A site that mixes charged side chains, exposed backbone and small nonpolar patches poses a chemical problem: a binder must cover the nonpolar surface without stripping water from polar groups that it cannot partner. The target here, an AraC-type arabinose-binding/dimerisation domain-containing protein, spread such a mixture over several strands and loops.

Target sequence: MNQPQQYPAKMANTGVLAAATGNGAQWRLEPEQRDLDANVIHLAAGSEIGEHVGADLDVLLHVFAGAGTLHTEEGQILLEPGDIIYLPARSRRRFTAGEQGLSYFSVHQRKKTTGLMPTLHRS

The binder was a nanobody of 115 residues, which began as: QLQLVESGGGLVQAGGSMRLSCAASRNIENFETGWHRQAPGKQRELVAKIWFGKTNYADSVKGRFTISRDNTKNTVYLQMNSLKVEDTAVYYCAADDLIIMRDYWGQGTQVTVSS

Predicted complex (target, then binder):
């Protein structure tokens, strides 16, 4: 069903999601008609998101469980529950999860240009 | 890096069926994956997508096309039944890494539906 979400609704609860043990996205914002993309990510203990340059959009993260380290061009930032982290567009970053894993909520502007990009299929 | 390679396209008579495959160079279990198409002179449009068993289809293909994924083979499929001339397009496999927010695209495979 491709019907839009017409009313305010509870989509998830990070208190519940804090118990996640799987690695990767645990939840994503689903309504097809939306201006935002949002995800809840769990990094299993000792895992990492390898160094990369972010997309051409800003991201806000909220850490709600576990611990980890964000590695930036300007140094390391220790991550703990409660932290709000700003990732500028195209910033270089790497994440490492601590021994209890790392869970965060992320939100960013929805990319609306993918349908225009046969020339953007570079790796 | 993730590479995606489509196969299975070609020429088919209207009313016929065709199955497209998209082989990924590594595990795609945590990706949202899907198919888009671009007909001559038109913008690329979403055809179908799948994430953790949840599927979404464009209205124009609902009931005729089925997306599926085999994580053990790192492969996404599109079964296309009851094909129409207006389904003629280049079909692209796409994968969205929700963790790093990066899209990956294949080179495309041509599907031509003849009357």
């Amino acid at each position: 069903m491709n019907q839009p979400q017409q009313y305010p609704a509870k989509m998830a609860n990070t208190g519940v999601l804090a118990a996640a043990t799987g690695n990767g996205a645990q939840w994503r914002l689903e309504p097809e008609q939306r201006d935002l993309d949002a995800n809840v990510i769990h990094l299993a203990a000792g895992s990492e998101i390898g160094e990369h340059v972010g997309a051409d959009l800003d991201v806000l993260l909220h850490v709600f469980a576990g611990a980890g380290t964000l590695h930036t061009e300007e140094g390391q930032i220790l991550l703990e529950p409660g932290d709000i982290i700003y990732l500028p567009a195209r910033s270089r970053r790497r994440f490492t999860a601590g021994e209890q894993g790392l869970s965060y909520f992320s939100v960013h502007q929805r990319k609306k240009t993918t349908g225009l990009m046969p020339t953007l299929h570079r790796s | 890096q993730l590479q995606l390679v489509e196969s299975g396209g070609g020429l088919v008579q209207a009313g016929g069926s065709m199955r497209l495959s998209c082989a990924a160079s590594r595990n795609i279990e945590n990706f949202e994956t899907g198919w888009h198409r671009q007909a001559p002179g038109k913008q690329r449009e979403l055809v179908a997508k799948i994430w953790f068993g949840k599927t979404n289809y464009a209205d124009s293909v609902k009931g005729r096309f089925t997306i599926s994924r085999d994580n053990t083979k790192n492969t996404v499929y599109l079964q296309m039944n009851s094909l129409k001339v207006e389904d003629t397009a280049v079909y692209y496999c796409a994968a969205d890494d929700l963790i790093i927010m990066r899209d990956y695209w294949g080179q495309g495979t041509q599907v031509t539906v003849s009357s």

Numbering is sequential along each chain and follows no antibody scheme. All structures were modelled and all binding effects predicted from those models, with nothing measured. Each mutant was built from and compared with the best design so far, called the reference.

## Mutant 1: Ile100→Leu

Binder Ile100, in CDR3, rested against His52 in a target loop. The swap to leucine was predicted to be neutral, and the starting design remained the reference. Leu100 met the same histidine, which suggested that either isomer offered enough nonpolar surface in this pose.

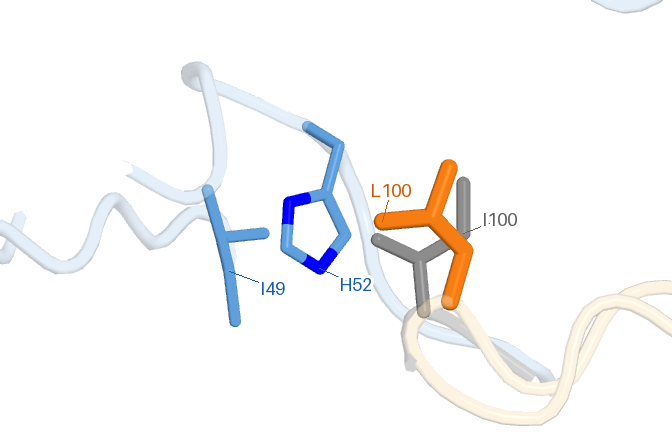
Ile100→Leu, with the old side chain in gray, the new one in orange, and target Ile49 and His52 in blue. The close-ups each come from a single predicted structure, whose polar contacts are dashed; a bond that most other predictions lack is treated as absent in the text.

## Mutant 2: Leu98→Val

Leu98 of CDR3 lay against target Ala25 and Arg28. Shortening it to valine left predicted affinity about the same, so the swap was not kept. The pose shifted, Val98 touched target Arg28 and Asn39, and binder Asp96 gained a salt bridge to that arginine. The new contacts may have offset the one lost.

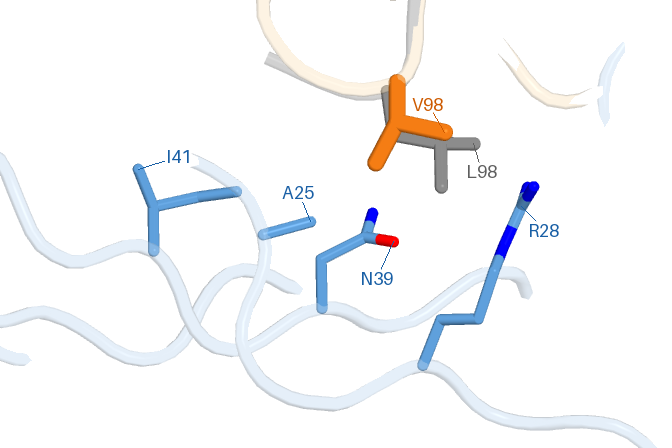
Leu98→Val beside target Ala25, Arg28, Asn39 and Ile41.

## Mutant 3: Tyr57→Arg

Tyr57, in CDR2, only grazed target Asn2. Arginine brought no appreciable predicted change, and the reference stood. Arg57 was just as peripheral, brushing target Met1. Elsewhere, binder Asp96 gained a salt bridge to target Lys111, while binder Asn30 lost its hydrogen bond to the target Asn23 backbone and binder Lys54 stopped packing against target Glu30. These changes apparently balanced.

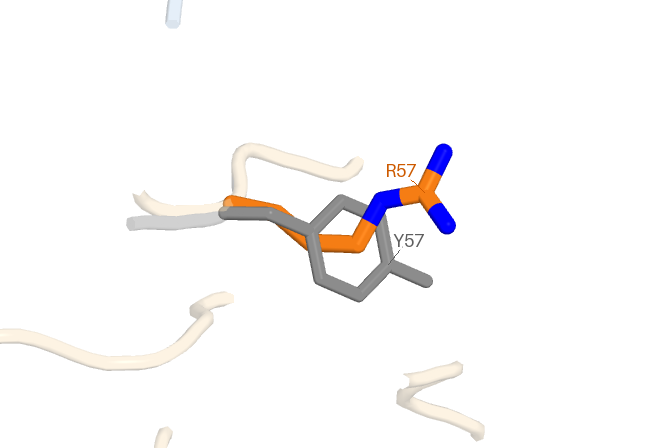
Tyr57→Arg, with no target residue close enough to be drawn.

## Mutant 4: Lys54→Tyr

Lys54 of CDR2 lay along target Glu30 and formed a salt bridge with it. The predicted effect of tyrosine was strongly negative, and lysine stayed. The mutant could not be placed on the target with confidence. Plausibly, a rigid, uncharged ring was a poor substitute for a flexible cation beside a carboxylate, although the effects of bulk and charge could not be separated.

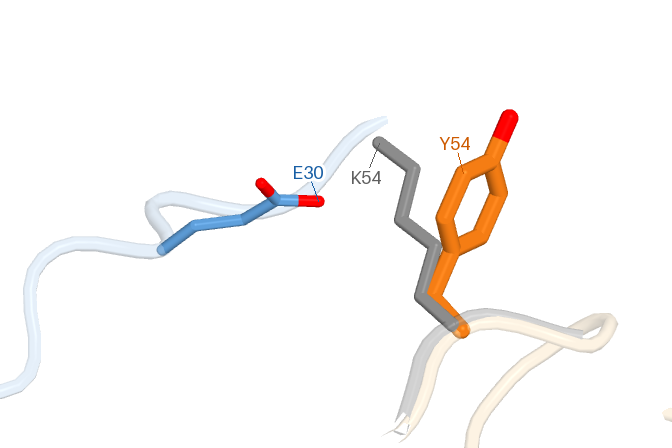
Lys54→Tyr laid onto the reference pose, next to target Glu30.

## Mutant 5: Glu32→Leu

The binder's Glu32, in CDR1, both packed against target Arg28 and paired with its charge. Leucine was predicted to improve binding, and this mutant became the reference. Leu32 kept the packing without the salt bridge. Arginine offers methylene groups and a flat face as well as a charge, and leucine may have covered that surface without the cost of desolvating a carboxylate.

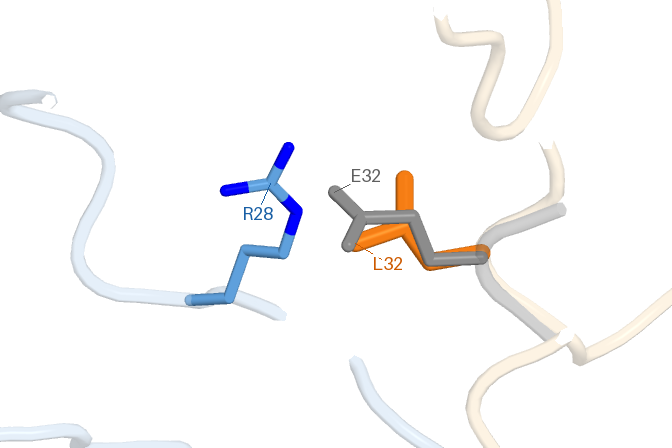
Glu32→Leu beside target Arg28.

## Mutant 6: Asn30→Tyr

In the starting design, Asn30 of CDR1 had hydrogen-bonded to the backbone of target Asn23. Tyrosine caused a large predicted loss and was discarded. No reliable pose emerged. Since that bond had vanished at no net cost in mutant 3, the difficulty may have lain in fitting a large ring close to the target's main chain.

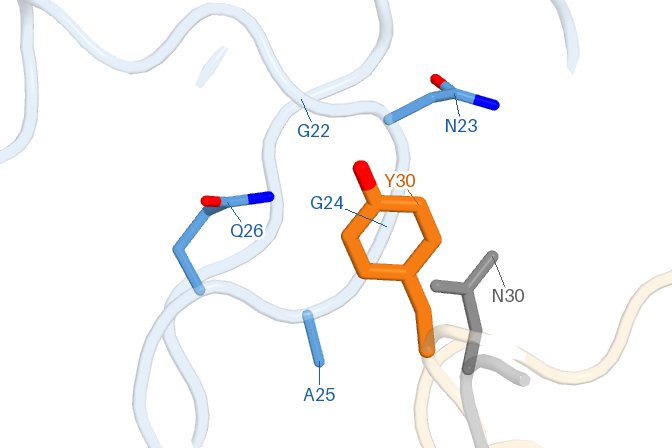
Asn30→Tyr along the target stretch from Gly22 to Gln26.

## Mutant 7: Trp51→Phe

Trp51, in CDR2, covered target Ala25, Gln26, Trp27 and Arg28, where a loop ran into a strand. With phenylalanine, predicted affinity was much lower, and the reference was retained. Phe51 reached only Ala25 and Arg28 of that stretch, and binder Ile99 lost contact with target Gly24. In this setting, the smaller ring seemed unable to span the surface that the indole had covered.

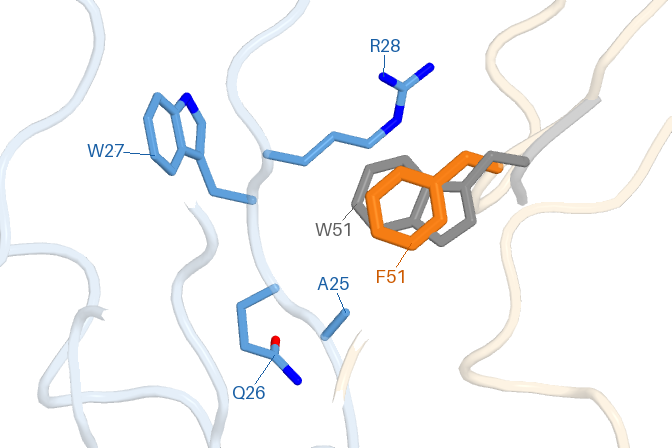
Trp51→Phe against target Ala25, Gln26, Trp27 and Arg28.

## Mutant 8: Met101→Leu

Met101 of CDR3 touched two target strand residues, Val59 and His108. Leucine was predicted to be neutral and was not adopted. It held on to the histidine but no longer reached the valine, suggesting that the latter contact contributed little.

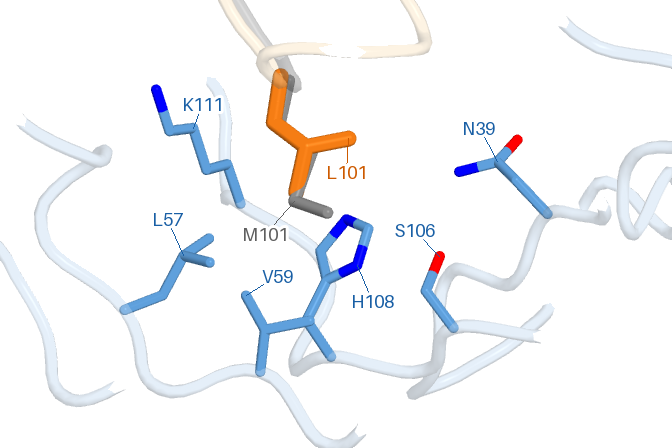
Met101→Leu among target residues including Leu57, Val59 and His108.

## Mutant 9: Trp51→Phe/Asp96→Glu

In the reference, binder Trp51 spanned target Ala25 to Arg28, and Asp96 of CDR3 formed a salt bridge with target Lys111. Together the swaps were predicted to be strongly deleterious, and the mutant was dropped. Its placement was too uncertain for contacts to be read. Trp51→Phe alone had already brought a large predicted loss, so the result showed only that the longer acid did not rescue it.

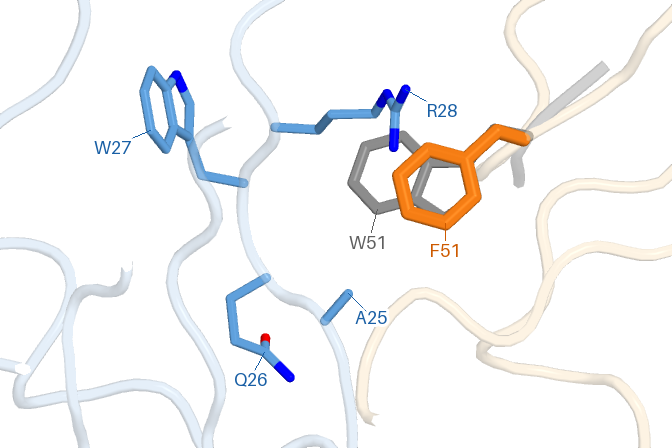
The Trp51→Phe swap of this pair, with target Ala25 to Arg28.

## Mutant 10: Tyr57→Phe

Binder Tyr57 made glancing contact with target Met1 and Asn2. Removing its hydroxyl left predicted binding essentially unchanged, and tyrosine stayed. Phe57 still skimmed target Asn2, as befitted a position on the rim. Binder Lys54 lost its salt bridge to target Glu30, a hint that this ion pair alone had not accounted for the result of mutant 4.

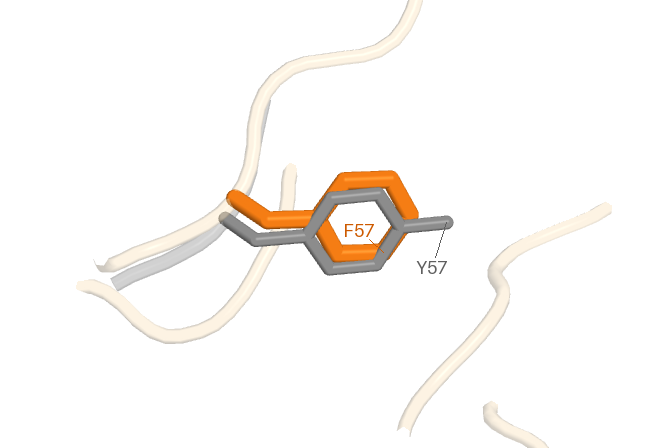
Tyr57→Phe, with no target residue within drawing range.

## Mutant 11: Trp51→Phe/Ile99→Ala

Binder Trp51 lay across target Ala25 to Arg28, while Ile99 of CDR3 touched target Gly24, Ile41 and Ile49. The pair produced a predicted gain, and both swaps passed into the new reference.

The pose shifted, and Phe51 now covered all four residues that tryptophan had, while Ala99 touched only target Ile41. Binder Asn30 settled against target Asn23 and Gly24 and hydrogen-bonded to the backbone of Ala25. The salt bridge from binder Lys54 to target Glu30 was lost, as was the contact of binder Met101 with target Val59.

This mutant differed from mutant 7 only at position 99, so alanine there made phenylalanine acceptable, perhaps by giving the binder room to reseat. Ile99→Ala was not tried alone, and its value alongside tryptophan remained unknown.

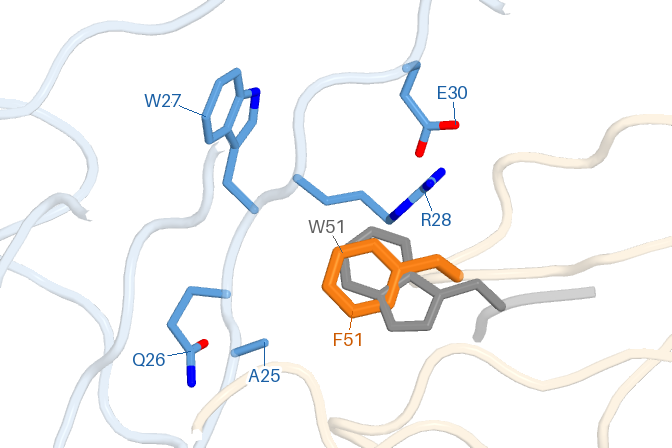
The Trp51→Phe swap of this pair, with target Ala25 to Arg28 and Glu30.

## Mutant 12: Asn30→Tyr

Binder Asn30 now nestled against target Asn23, Gly24 and Ala25, bonding to the backbone of the last. Tyrosine was predicted to impair binding and was rejected. Its ring touched more of the target, from Gly22 to Gln26, but the hydrogen bond disappeared and binder Met101 left target Ala55. Broader contact apparently did not replace the fit of a small amide.

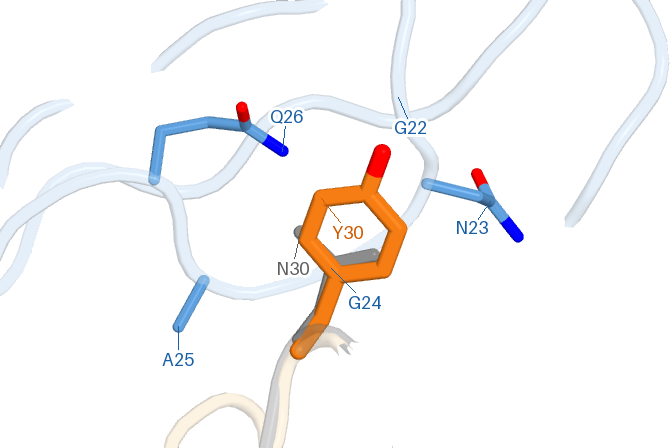
Asn30→Tyr beside target Gly22, Asn23, Gly24, Ala25 and Gln26.

## Mutant 13: Leu98→Asp

Binder Leu98 still sat on target Ala25 and Arg28. Aspartate gave a large predicted loss, so leucine was kept. There was no trustworthy pose to inspect. An acid can pair with arginine, but this position probably called for nonpolar packing, which valine had supplied and a short, strongly hydrated carboxylate could not.

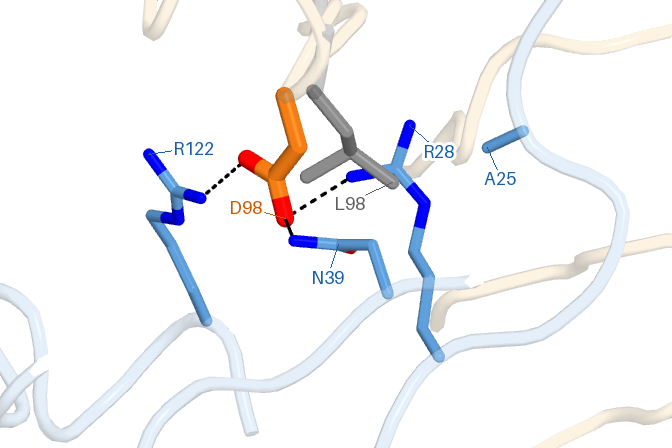
Leu98→Asp with target Ala25, Arg28, Asn39 and Arg122.

## Mutant 14: Leu32→Lys/Asp103→Glu

Binder Leu32 leaned on target Arg28, and Asp103 of CDR3 scarcely reached target Ser123. Predicted affinity was far lower for the double mutant, and neither swap was retained. The model did not settle on a credible complex. Lysine beside the target's arginine could have caused repulsion, but neither swap was tested alone, so the loss could not be assigned.

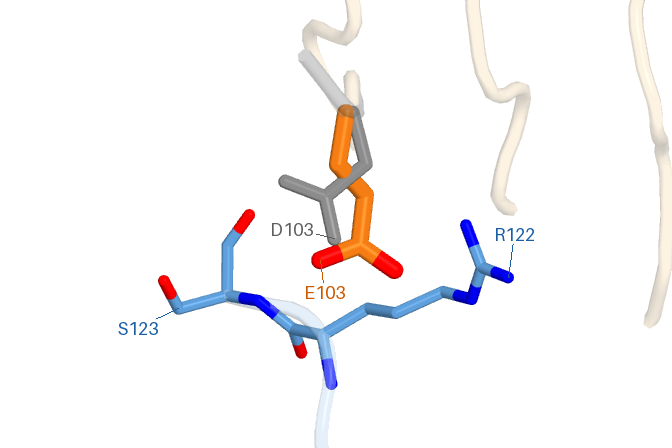
The Asp103→Glu swap laid onto the reference pose, near target Arg122 and Ser123.

## Mutant 15: Leu98→Tyr

Here binder Leu98, in contact with target Ala25 and Arg28, gave way to an aromatic residue. The predicted effect was strongly negative, leaving the reference in place. No dependable binding geometry was found. Taken with the valine and aspartate results, this suggested a space suited to a modest aliphatic group and too tight for a phenol ring.

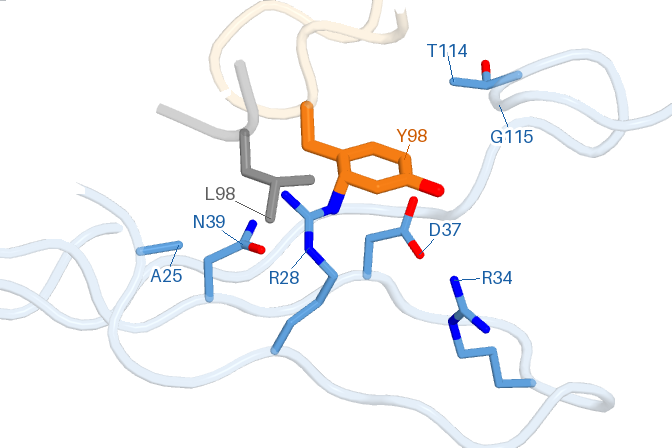
Leu98→Tyr amid target residues including Ala25, Arg28, Arg34 and Asn39.

## Mutant 16: Phe51→His

Binder Phe51 covered the target from Ala25 to Arg28. Histidine was predicted to impair binding severely and was not carried forward. The pose was too doubtful to reveal new contacts. Imidazole is smaller and more polar than a phenyl ring, so it probably offered less packing surface at a higher cost of burial.

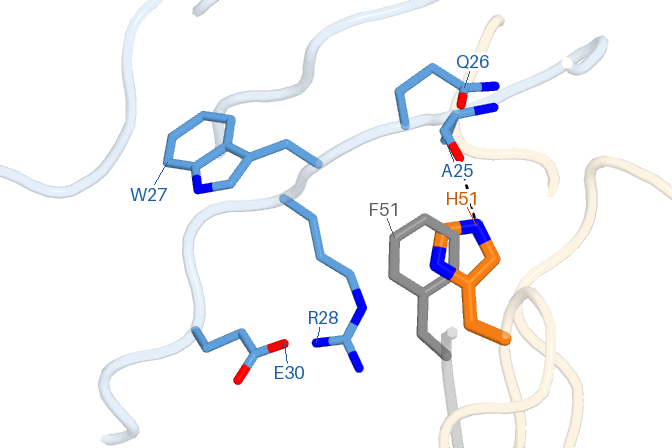
Phe51→His facing target Ala25 to Arg28 and Glu30.

## Mutant 17: Ile100→Leu

Binder Ile100 had kept its contact with target His52. On this reference, leucine lowered predicted affinity and was set aside. Leu100 touched target Ile49 as well as His52, but its neighbour Met101 lost target Ala55. The same swap had been neutral in mutant 1, so the reseated CDR3 may have become more sensitive to side-chain branching.

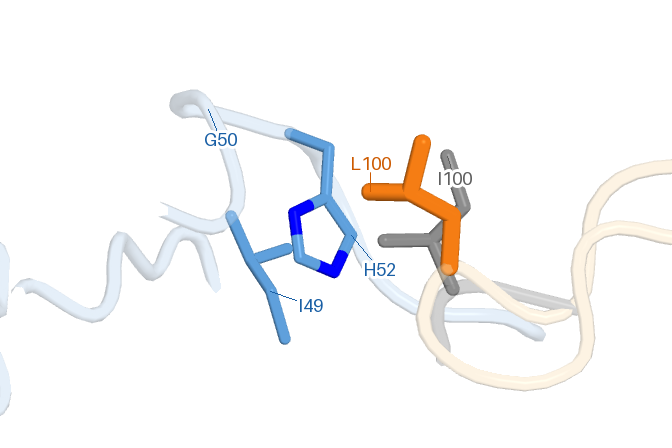
Ile100→Leu near target Ile49, Gly50 and His52.

## Mutant 18: Asn30→Gln

Binder Asn30 lay along target Asn23 to Ala25, with its hydrogen bond to the Ala25 backbone. Lengthening it by one methylene was predicted to be deleterious, and asparagine remained. Gln30 still touched target Asn23 and Gly24, but it left Ala25 and bonded to Gln26 instead. With the amide unchanged, reach was the likely problem.

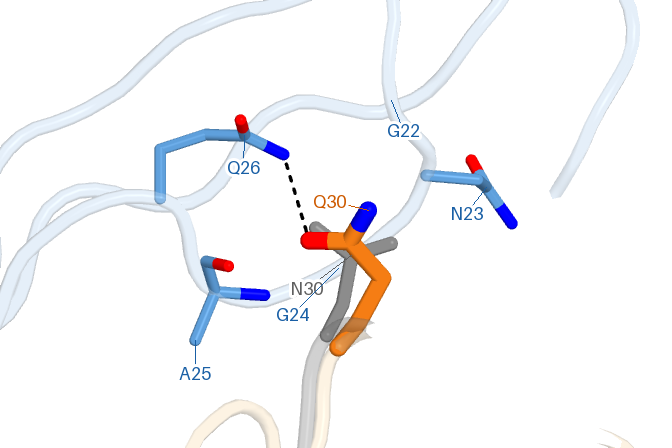
Asn30→Gln alongside target Gly22 to Gln26.

## Mutant 19: Asp96→Glu

Asp96 of CDR3 had no consistent partner on the target in this reference. Glutamate was predicted to be beneficial, and the mutant became the reference. Glu96 had no lasting target contact either, so direct contacts did not explain the gain. The effect may have been indirect, since binder Lys54 now packed against target Glu30 and binder Asp103 formed a salt bridge with target Lys111.

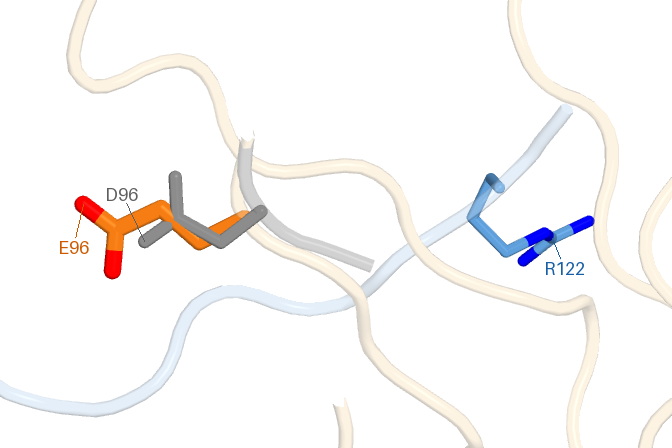
Asp96→Glu, with target Arg122.

## The resulting design

The best design overall carried Glu32→Leu/Trp51→Phe/Asp96→Glu/Ile99→Ala. Its predicted affinity was much higher than that of the starting nanobody, although its interface was modelled with only moderate confidence.

Final sequence: QLQLVESGGGLVQAGGSMRLSCAASRNIENFLTGWHRQAPGKQRELVAKIFFGKTNYADSVKGRFTISRDNTKNTVYLQMNSLKVEDTAVYYCAAEDLAIMRDYWGQGTQVTVSS

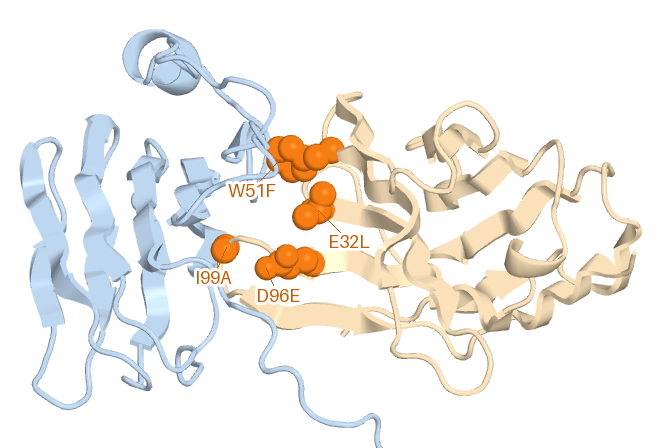
The whole final complex, with the target in pale blue, the binder in pale orange and the side chains that differ from the start as orange spheres.

## What the target asked of a binder

The predictions favored close nonpolar packing around target Ala25 to Arg28, supplied by binder positions 32, 51 and 98. Leucine was preferred to glutamate at 32, and position 98 needed a modest aliphatic side chain. Position 51 called for a hydrophobic aromatic ring, with phenylalanine favored only when alanine occupied 99. Beside this patch, asparagine at 30 had the reach to bond to the target backbone.

Binder Ala99, Ile100 and Met101 formed a second patch against target Ile41, Ile49, His52, Ala55, Leu57 and His108. Polar contacts completed the modelled interface: binder Lys54 met target Glu30, binder Lys49 and Asn56 met target Glu32, and binder Asp103 met target Lys111. Glutamate was favored at binder position 96 in the final setting, while the swaps at 57 mattered little.

The predictions argued against aspartate or tyrosine at binder position 98, histidine at 51, tyrosine at 54, longer side chains at 30, and Lys32 combined with Glu103. Once the pose had shifted, they also disfavored leucine at 100. Overall, they favored side chains sized to fit together over those that merely touched more of the target or offered it an opposite charge.